# Fitting a helical minibinder to a CARD domain-containing protein

The helical surface of this CARD domain-containing protein from Candidatus Portnoybacteria mixes hydrophobic side chains with acids, bases and amides. A binder has to cover the greasy parts without burying polar groups that then lack a partner. Our candidate is a 94-residue minibinder, which at the outset cannot be placed on the target with confidence. The structures and all effects on binding are a prediction model's presumably reasonable guesses, and none has been measured.

Target sequence: MTKSIEDNLISQLGLDDLPQEKKIELIMKWGNLVQKDIIMRILRELPEKDKKELDELLAEKGENMEDIYKFLENKMPNLDDLVREEIEKFREEIKADAKQLGII

Starting binder: MSERERRRARAAFFSFEIFFKVAELIVEILIEKAEKSNEKGKKKAKEFLRAAREVLEEMLPQFEEFVEENGGSEEYRRLIEEFKDFIARLRRFQ

Structure prediction before any mutation:
């Protein structure tokens, strides 16, 4: 009884079962990490010619993100595959975090 | 275009779509876990699925505002509908 109560208090203090706000923060953390990796890969894979054209598009269109997204889709026909690959590479880190937190 | 402006445009461009795809991955993992778990495990997975749904519901108005500011193209409106459909499917596991 006493030990079970102490174990329950440790769980309620967030060792095994996070408050809802912390779960939300974890989801945001995972999204940000994957976003960073995707952006870095795009920057690595665009040829310098296409990076220059992107710079010109941004100067001409400003913050019209629809045109920018379409530009990237045209220049990187594998964009959806690239995003999927980066997310899949991150899958093991998500599983490790979730296991440590008792979710899986 | 300055380096700062280019960096800002890249971040704005990908934030919504990337978070949506990451949320789909997280939900996939959680649903698979819940289907293979006892009732305690199902409850934990459902609590995290609720958190994922709340994140998406908070982001949706920001994404809709982004689309309106950028002319409301059919492609972005379709993404919004995919977002909404996904959120509706998540309610099945609440």
């Amino acid at each position: 009884m006493t030990k079970s109560i102490e174990d329950n208090l440790i769980s309620q203090l967030g060792l095994d079962d996070l408050p809802q706000e912390k779960k939300i923060e974890l989801i945001m953390k995972w999204g940000n990490l994957v976003q960073k990796d995707i952006i870095m890969r795009i920057l690595r894979e665009l040829p310098e010619k296409d990076k220059k054209e992107l710079d010109e598009l941004l100067a001409e269109k400003g913050e019209n993100m629809e045109d920018i997204y379409k530009f990237l889709e045209n220049k990187m026909p594998n964009l959806d595959d690239l995003v999927r690959e980066e997310i899949e590479k991150f899958r093991e880190e998500i599983k490790a975090d979730a296991k440590q937190l008792g979710i899986i | 275009m300055s380096e700062r402006e280019r960096r800002r445009a890249r971040a704005a461009f990908f934030s919504f779509e990337i978070f949506f795809k990451v949320a789909e991955l997280i939900v996939e993992i959680l649903i698979e876990k819940a289907e293979k778990s006892n009732e305690k495990g199902k409850k934990k997975a459902k609590e995290f699925l609720r958190a994922a749904r709340e994140v998406l519901e908070e982001m949706l108005p920001q994404f809709e505002e982004f689309v309106e500011e950028n002319g409301g193209s059919e492609e972005y409106r379709r993404l919004i509908e995919e977002f909404k459909d996904f959120i509706a499917r998540l309610r099945r596991f609440q």

## Helix 2 and the target's N-terminal region

Trial 1 introduces E47D, R50K and F86L, and the modelled interface improves, making this the running best. A credible pose emerges, with binder Asp47 grazing target Gln20 and Lys23, and binder Lys50 brushing Gln20. Leu86, in the binder's third helix, has no consistent partner. Such light contacts do little to explain the gain.

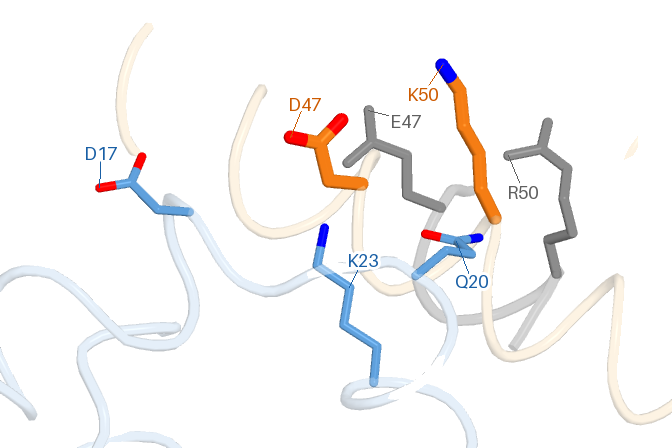
E47D and R50K beside target Asp17, Gln20 and Lys23, with old side chains gray, new ones orange and target residues blue. In every panel, a dashed line is a polar contact in that particular model; the text follows the consensus of the predictions, so the two can differ.

Trial 2 adds K33E, K44R and E75K, ranks higher, and is carried forward. Binder Glu33 rests against target Ile104, as the lysine did. Binder Arg44 keeps a hydrogen bond to the target's Gly102 backbone but loses the salt bridge to Asp16. Binder Lys75 gains one with target Asp80, so the charge reversal may help, although binder Glu17 also moves near that acid.

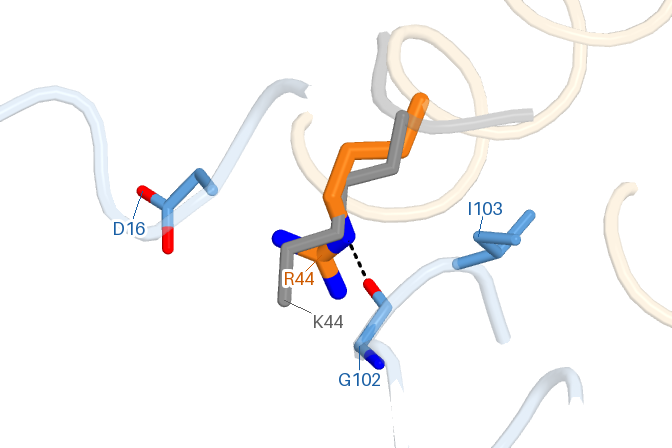
K44R with target Asp16, Gly102 and Ile103.

With E28L and A51P in trial 3, the design ranks lower and is set aside. Binder Leu28 cannot make the glutamate's salt bridge to target Arg91. Where binder Ala51 met only target Lys23, the proline also touches Gln20 and Ile24, and the pose moves. Proline lacks the amide hydrogen a helix needs, so distortion and the lost ion pair are both plausible costs.

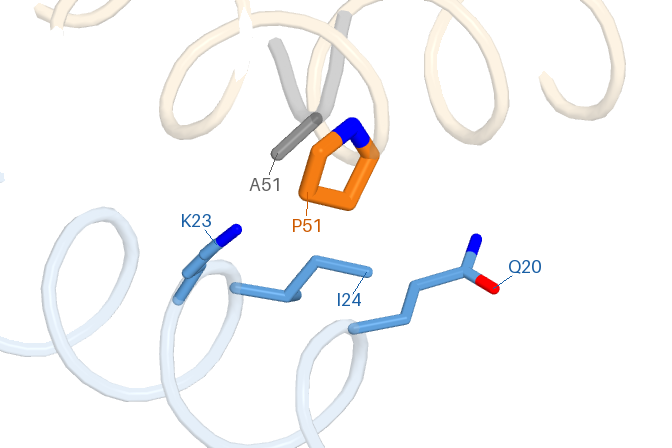
A51P near target Gln20, Lys23 and Ile24, with the old binder laid onto the new pose.

## Helix 1 and its neighbours across the central face

Trial 4 combines F14M, S15Q and L25Y; the modelled interface deteriorates sharply, and the running best stands. In that design, binder Phe14 lies against target Tyr69 and Val83, binder Ser15 hydrogen-bonds to target Gln35, and binder Leu25 covers target Ile87, Arg91 and Ile94. The variant has no reliable pose, so we cannot tell which disturbance matters.

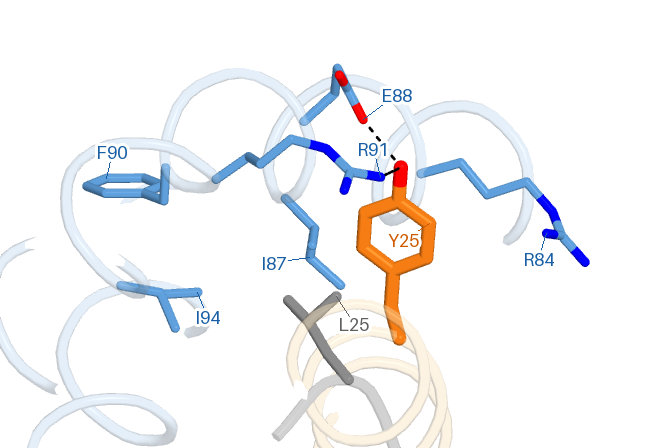
L25Y among target Ile87, Glu88, Arg91 and Ile94.

A23L and R53L, in trial 5, rank higher and are kept. Binder Leu23 just reaches target Ile27, which the alanine did not, while position 53 stays out of contact. Elsewhere, binder Arg44 bridges to target Asp16, and binder Glu54 meets target Ile24. The benefit may be indirect, through a slightly different seating of helix 2.

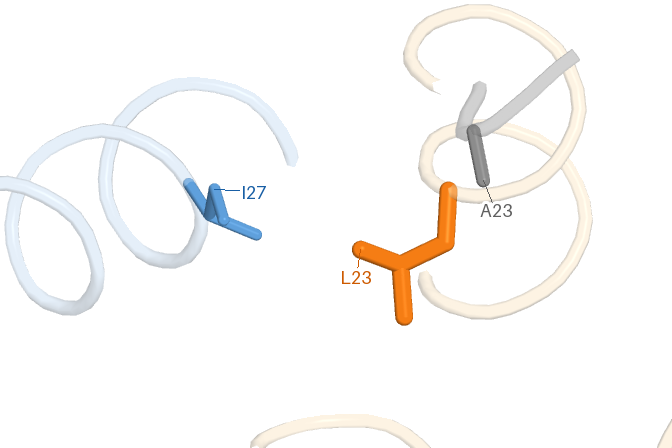
A23L beside target Ile27.

In trial 6, R7E, S15F and V27A improve the modelled interface greatly and give a new running best. Binder Phe15 retains a backbone hydrogen bond to target Gln35, and its ring now lies against Ile39, Met65 and Tyr69, a hydrophobic patch the serine left unused. Binder Glu7 pairs with target Lys70, where the arginine had no partner, though it sits near Glu66. Binder Ala27 makes no contact.

As the pose adjusts, binder Arg8 and Arg10 form salt bridges with target Glu66 and Glu73, respectively. The ring is an attractive explanation for the gain, but its share cannot be separated from these electrostatic changes.

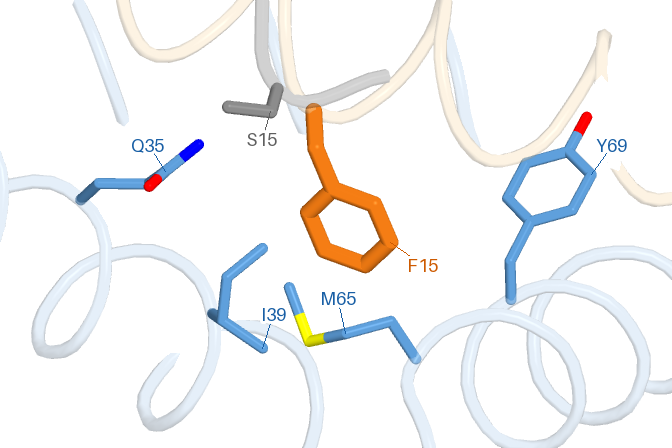
S15F with target Gln35, Ile39, Met65 and Tyr69, the old binder laid onto the new pose.

Trial 7 brings V22Q, E33D and A51D, which rank far lower and are dropped. No trustworthy pose survives. Beforehand, binder Val22 sits against target Gly31 and Val34, binder Glu33 against target Ile104, and binder Ala51 against target Lys23 and Ile24. Putting an amide and a carboxylate in place of two small nonpolar groups probably costs hydration with little in return.

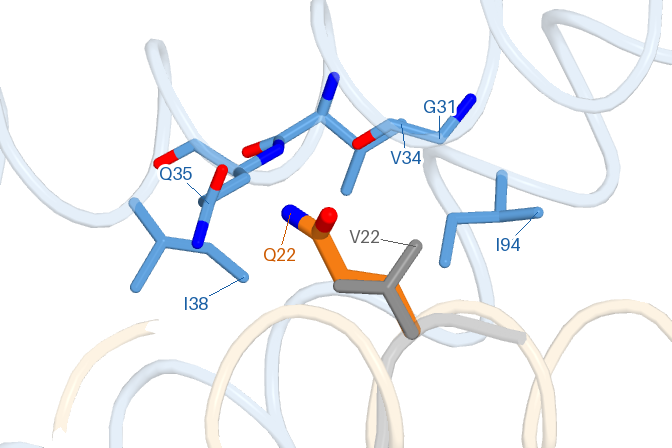
V22Q near target Gly31, Val34 and Ile38, with the variant laid onto the earlier pose.

Trial 8 makes L25Y alone, and the design ranks higher, becoming the running best. Binder Tyr25 preserves the leucine's contacts with target Ile87 and Ile94, extends to Arg91 and Glu88, and hydrogen-bonds to Glu88. Tyrosine seems suited to this border, offering a ring to the isoleucines and a hydroxyl to the acid. The gain comes even though binder Glu7 loses its bridge to target Lys70. This points to F14M or S15Q as the trouble in trial 4, although the background has since changed.

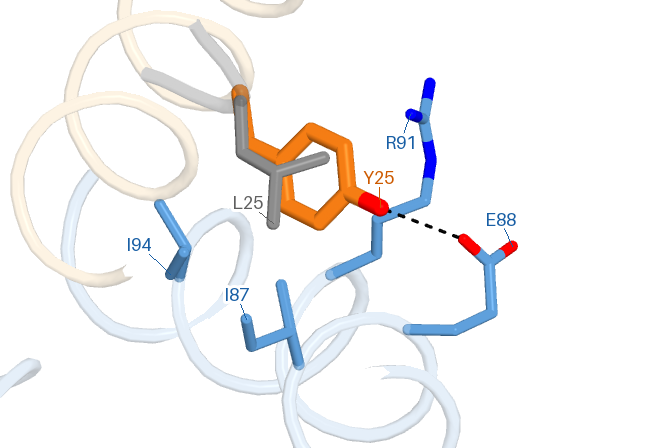
L25Y with target Ile87, Glu88, Arg91 and Ile94.

## The aromatic positions and the charged rim

After F15Y, F48L and K50Q in trial 9, the modelled interface deteriorates severely, and none is retained. The pose becomes uncertain, leaving only the old contacts to reason from. Binder Tyr15 would bring a hydroxyl into the patch around target Ile39 and Met65. Binder Leu48 would offer less surface to target Leu15, Lys23, Leu26, Ile27 and Ile103, all touched by Phe48. Binder Lys50 only skims target Gln20, making its replacement a weaker suspect.

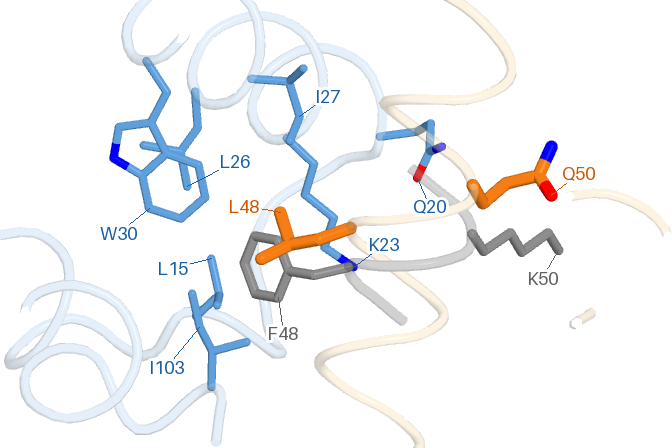
F48L and K50Q near target Leu15, Gln20, Lys23, Leu26, Ile27 and Ile103.

Trial 10, with R8P, R10H and K40R, ranks much lower and is discarded. The salt bridges from binder positions 8, 10 and 40 to target Glu66, Glu73 and Asp16 all disappear. In the altered pose, binder His10 hydrogen-bonds to Glu66 and still meets target Tyr69, but binder Pro8 and Arg40 make only glancing contact. The lost charge pairing and a proline within helix 1 could both contribute.

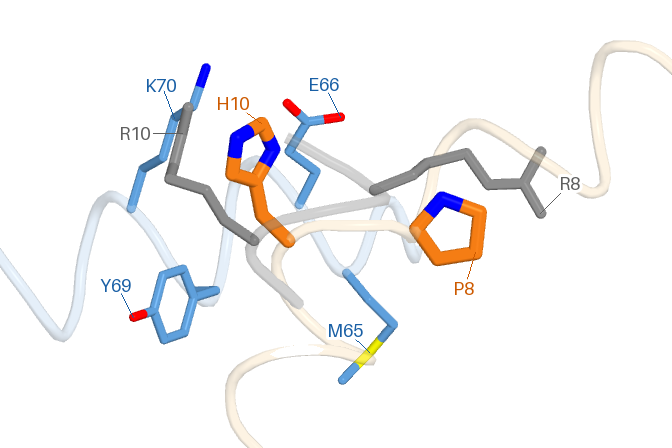
R8P and R10H beside target Met65, Glu66, Tyr69 and Lys70, with the old binder laid onto the new pose.

V22I and F48W leave the ranking essentially unchanged in trial 11, so the running best stays. Binder Ile22 adds target Gln35 and Ile38 to the valine's contact with Val34. Binder Trp48 keeps the phenylalanine's partners and also reaches target Leu18. Both sites appear to tolerate larger hydrophobic groups, with no net reward when enlarged together.

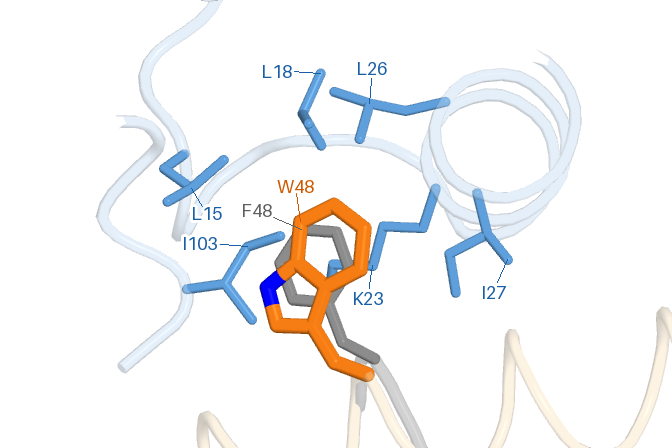
F48W among target Leu15, Leu18, Lys23, Leu26, Ile27 and Ile103.

Trial 12 makes F15N, F19M and Y25L, which rank far lower and go no further. Binder Asn15 gives up the ring's hydrophobic patch and scarcely reaches target Gln35. As the binder shifts, its Met19 trades target Asn32 and Gln35 for Ile27 and Met28. Binder Leu25 loses the hydrogen bond to target Glu88, undoing the substitution favored in trial 8.

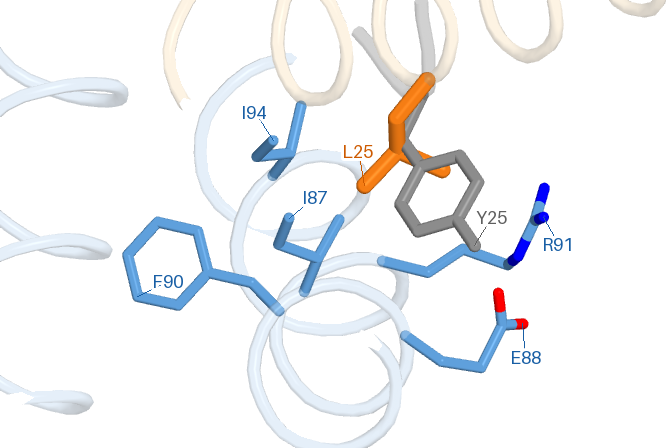
Y25L with target Ile87, Glu88, Arg91 and Ile94.

With E7N, F15N and E33H in trial 13, the modelled interface deteriorates markedly, and the variant is not kept. Binder Asn7 lets go of target Lys70, while binder His33 still meets target Ile104. Binder Asn15 hydrogen-bonds to target Gln35 but leaves Ile39, Met65 and Tyr69 untouched. Both Asn15 variants suggest that a small polar group cannot replace the ring, though neither isolates it.

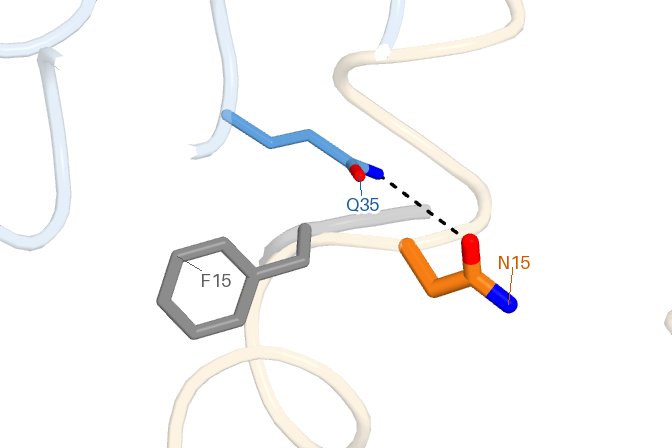
F15N beside target Gln35, with the old binder laid onto the new pose.

Trial 14 introduces E7L, F14Y and F19Y; it too ranks far lower and is left behind. Binder Leu7 still touches target Lys70, now without an opposite charge. Binder Tyr14 keeps its contacts with target Tyr69, Leu79 and Val83 and adds a hydrogen bond to Asp80, while binder Tyr19 adds one to target Asn32. However, binder Phe15 loses target Ile39, and binder Arg10 loses Tyr69. The hydroxyls may disturb neighbouring packing, but the contacts hardly explain so large a drop.

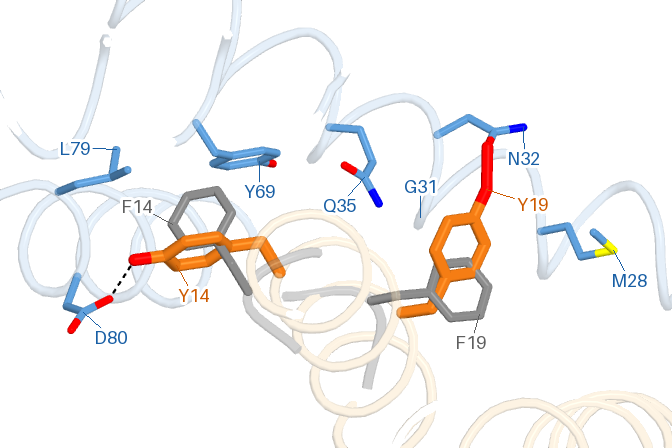
F14Y and F19Y near target Met28, Asn32, Gln35, Tyr69, Leu79 and Asp80.

In trial 15, R10Y and R44L make the modelled interface deteriorate steeply, and neither is adopted. The binder's salt bridges from these positions to target Glu73 and Asp16 are gone, although Leu44 stays beside target Ile103. Binder Tyr10 settles on a different surface, including target Ile39, Ile42, Leu43, Leu54 and Leu58, and hydrogen-bonds to Asp55. This repositioning suggests that the arginines help hold the binder in register.

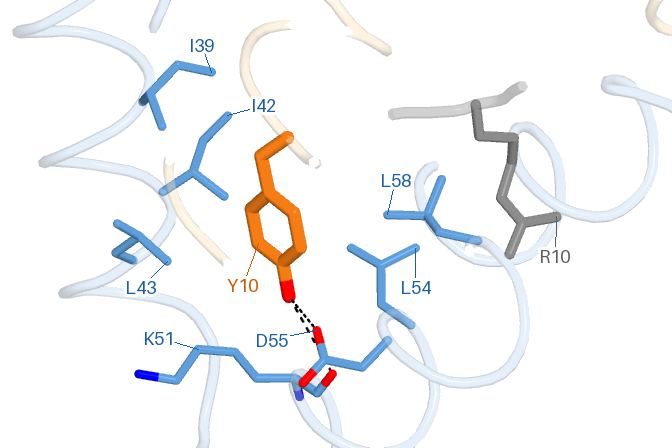
R10Y with target Ile39, Ile42, Leu43, Leu54, Asp55 and Leu58, the old binder laid onto the new pose.

Trial 16 combines V22N, D47E and E54L and ranks much lower, leaving the running best in place. Binder Asn22 exchanges the valine's contact with target Val34 for hydrogen bonds to the backbone of Trp30, Gly31 and Leu33. Binder Glu47 keeps the salt bridge to target Lys23 but loses the backbone hydrogen bond to Gln20, and binder position 54 moves from target Ile24 to Gln20. Binder Phe15 also loses target Ile39 and Tyr69. As with Gln22, an amide may be poorly suited to this nonpolar spot.

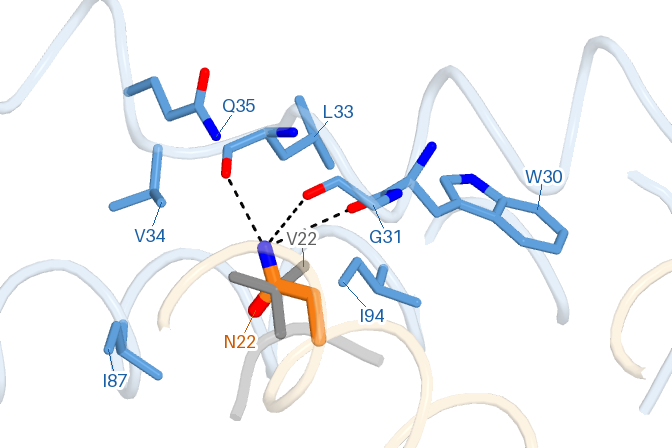
V22N near target Trp30, Gly31, Leu33, Val34 and Ile94.

## The interface as a whole

The best design overall comes from trial 8 and also carries the substitutions of trials 1, 2, 5 and 6. It ranks far higher than the start, with a confidently predicted interface.

Final binder: MSERERERARAAFFFFEIFFKVLEYIAEILIEEAEKSNEKGKKRAKDFLKAALEVLEEMLPQFEEFVEENGGSEKYRRLIEEFKDLIARLRRFQ

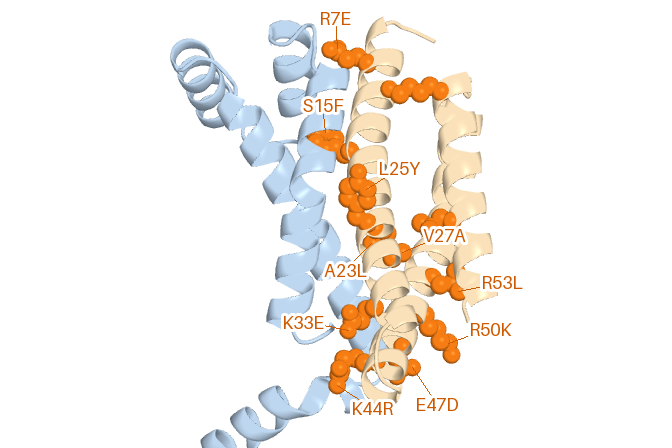
The final complex, with the target pale blue, the binder pale orange and side chains that differ from the start as orange spheres.

The predictions favor a hydrophobic stripe along binder helix 1. Phe14 covers target Tyr69, Leu79 and Val83; Phe15 covers Ile39, Met65 and Tyr69; and Phe19 lies by Gly31, Asn32 and Gln35. Valine or isoleucine suits binder position 22, against target Val34. Tyr25, the only substitution tested alone, spans target Ile87 and Ile94 while hydrogen-bonding to Glu88. On helix 2, the models favor a large aromatic at 48, facing target Leu15, Leu26 and Ile27, and alanine at 51.

Around this core they favor complementary charges: binder Arg8 and Arg10 for target Glu66 and Glu73, Lys40 and Arg44 for Asp16, Glu28 for Arg91, and Asp47 for Lys23. With the caution that these lessons come from combined substitutions, the predictions argue against prolines in the contacting helices, amides at binder positions 15 and 22, added hydroxyls at 14, 15 and 19, and trading the rim's salt bridges for hydrophobic contact.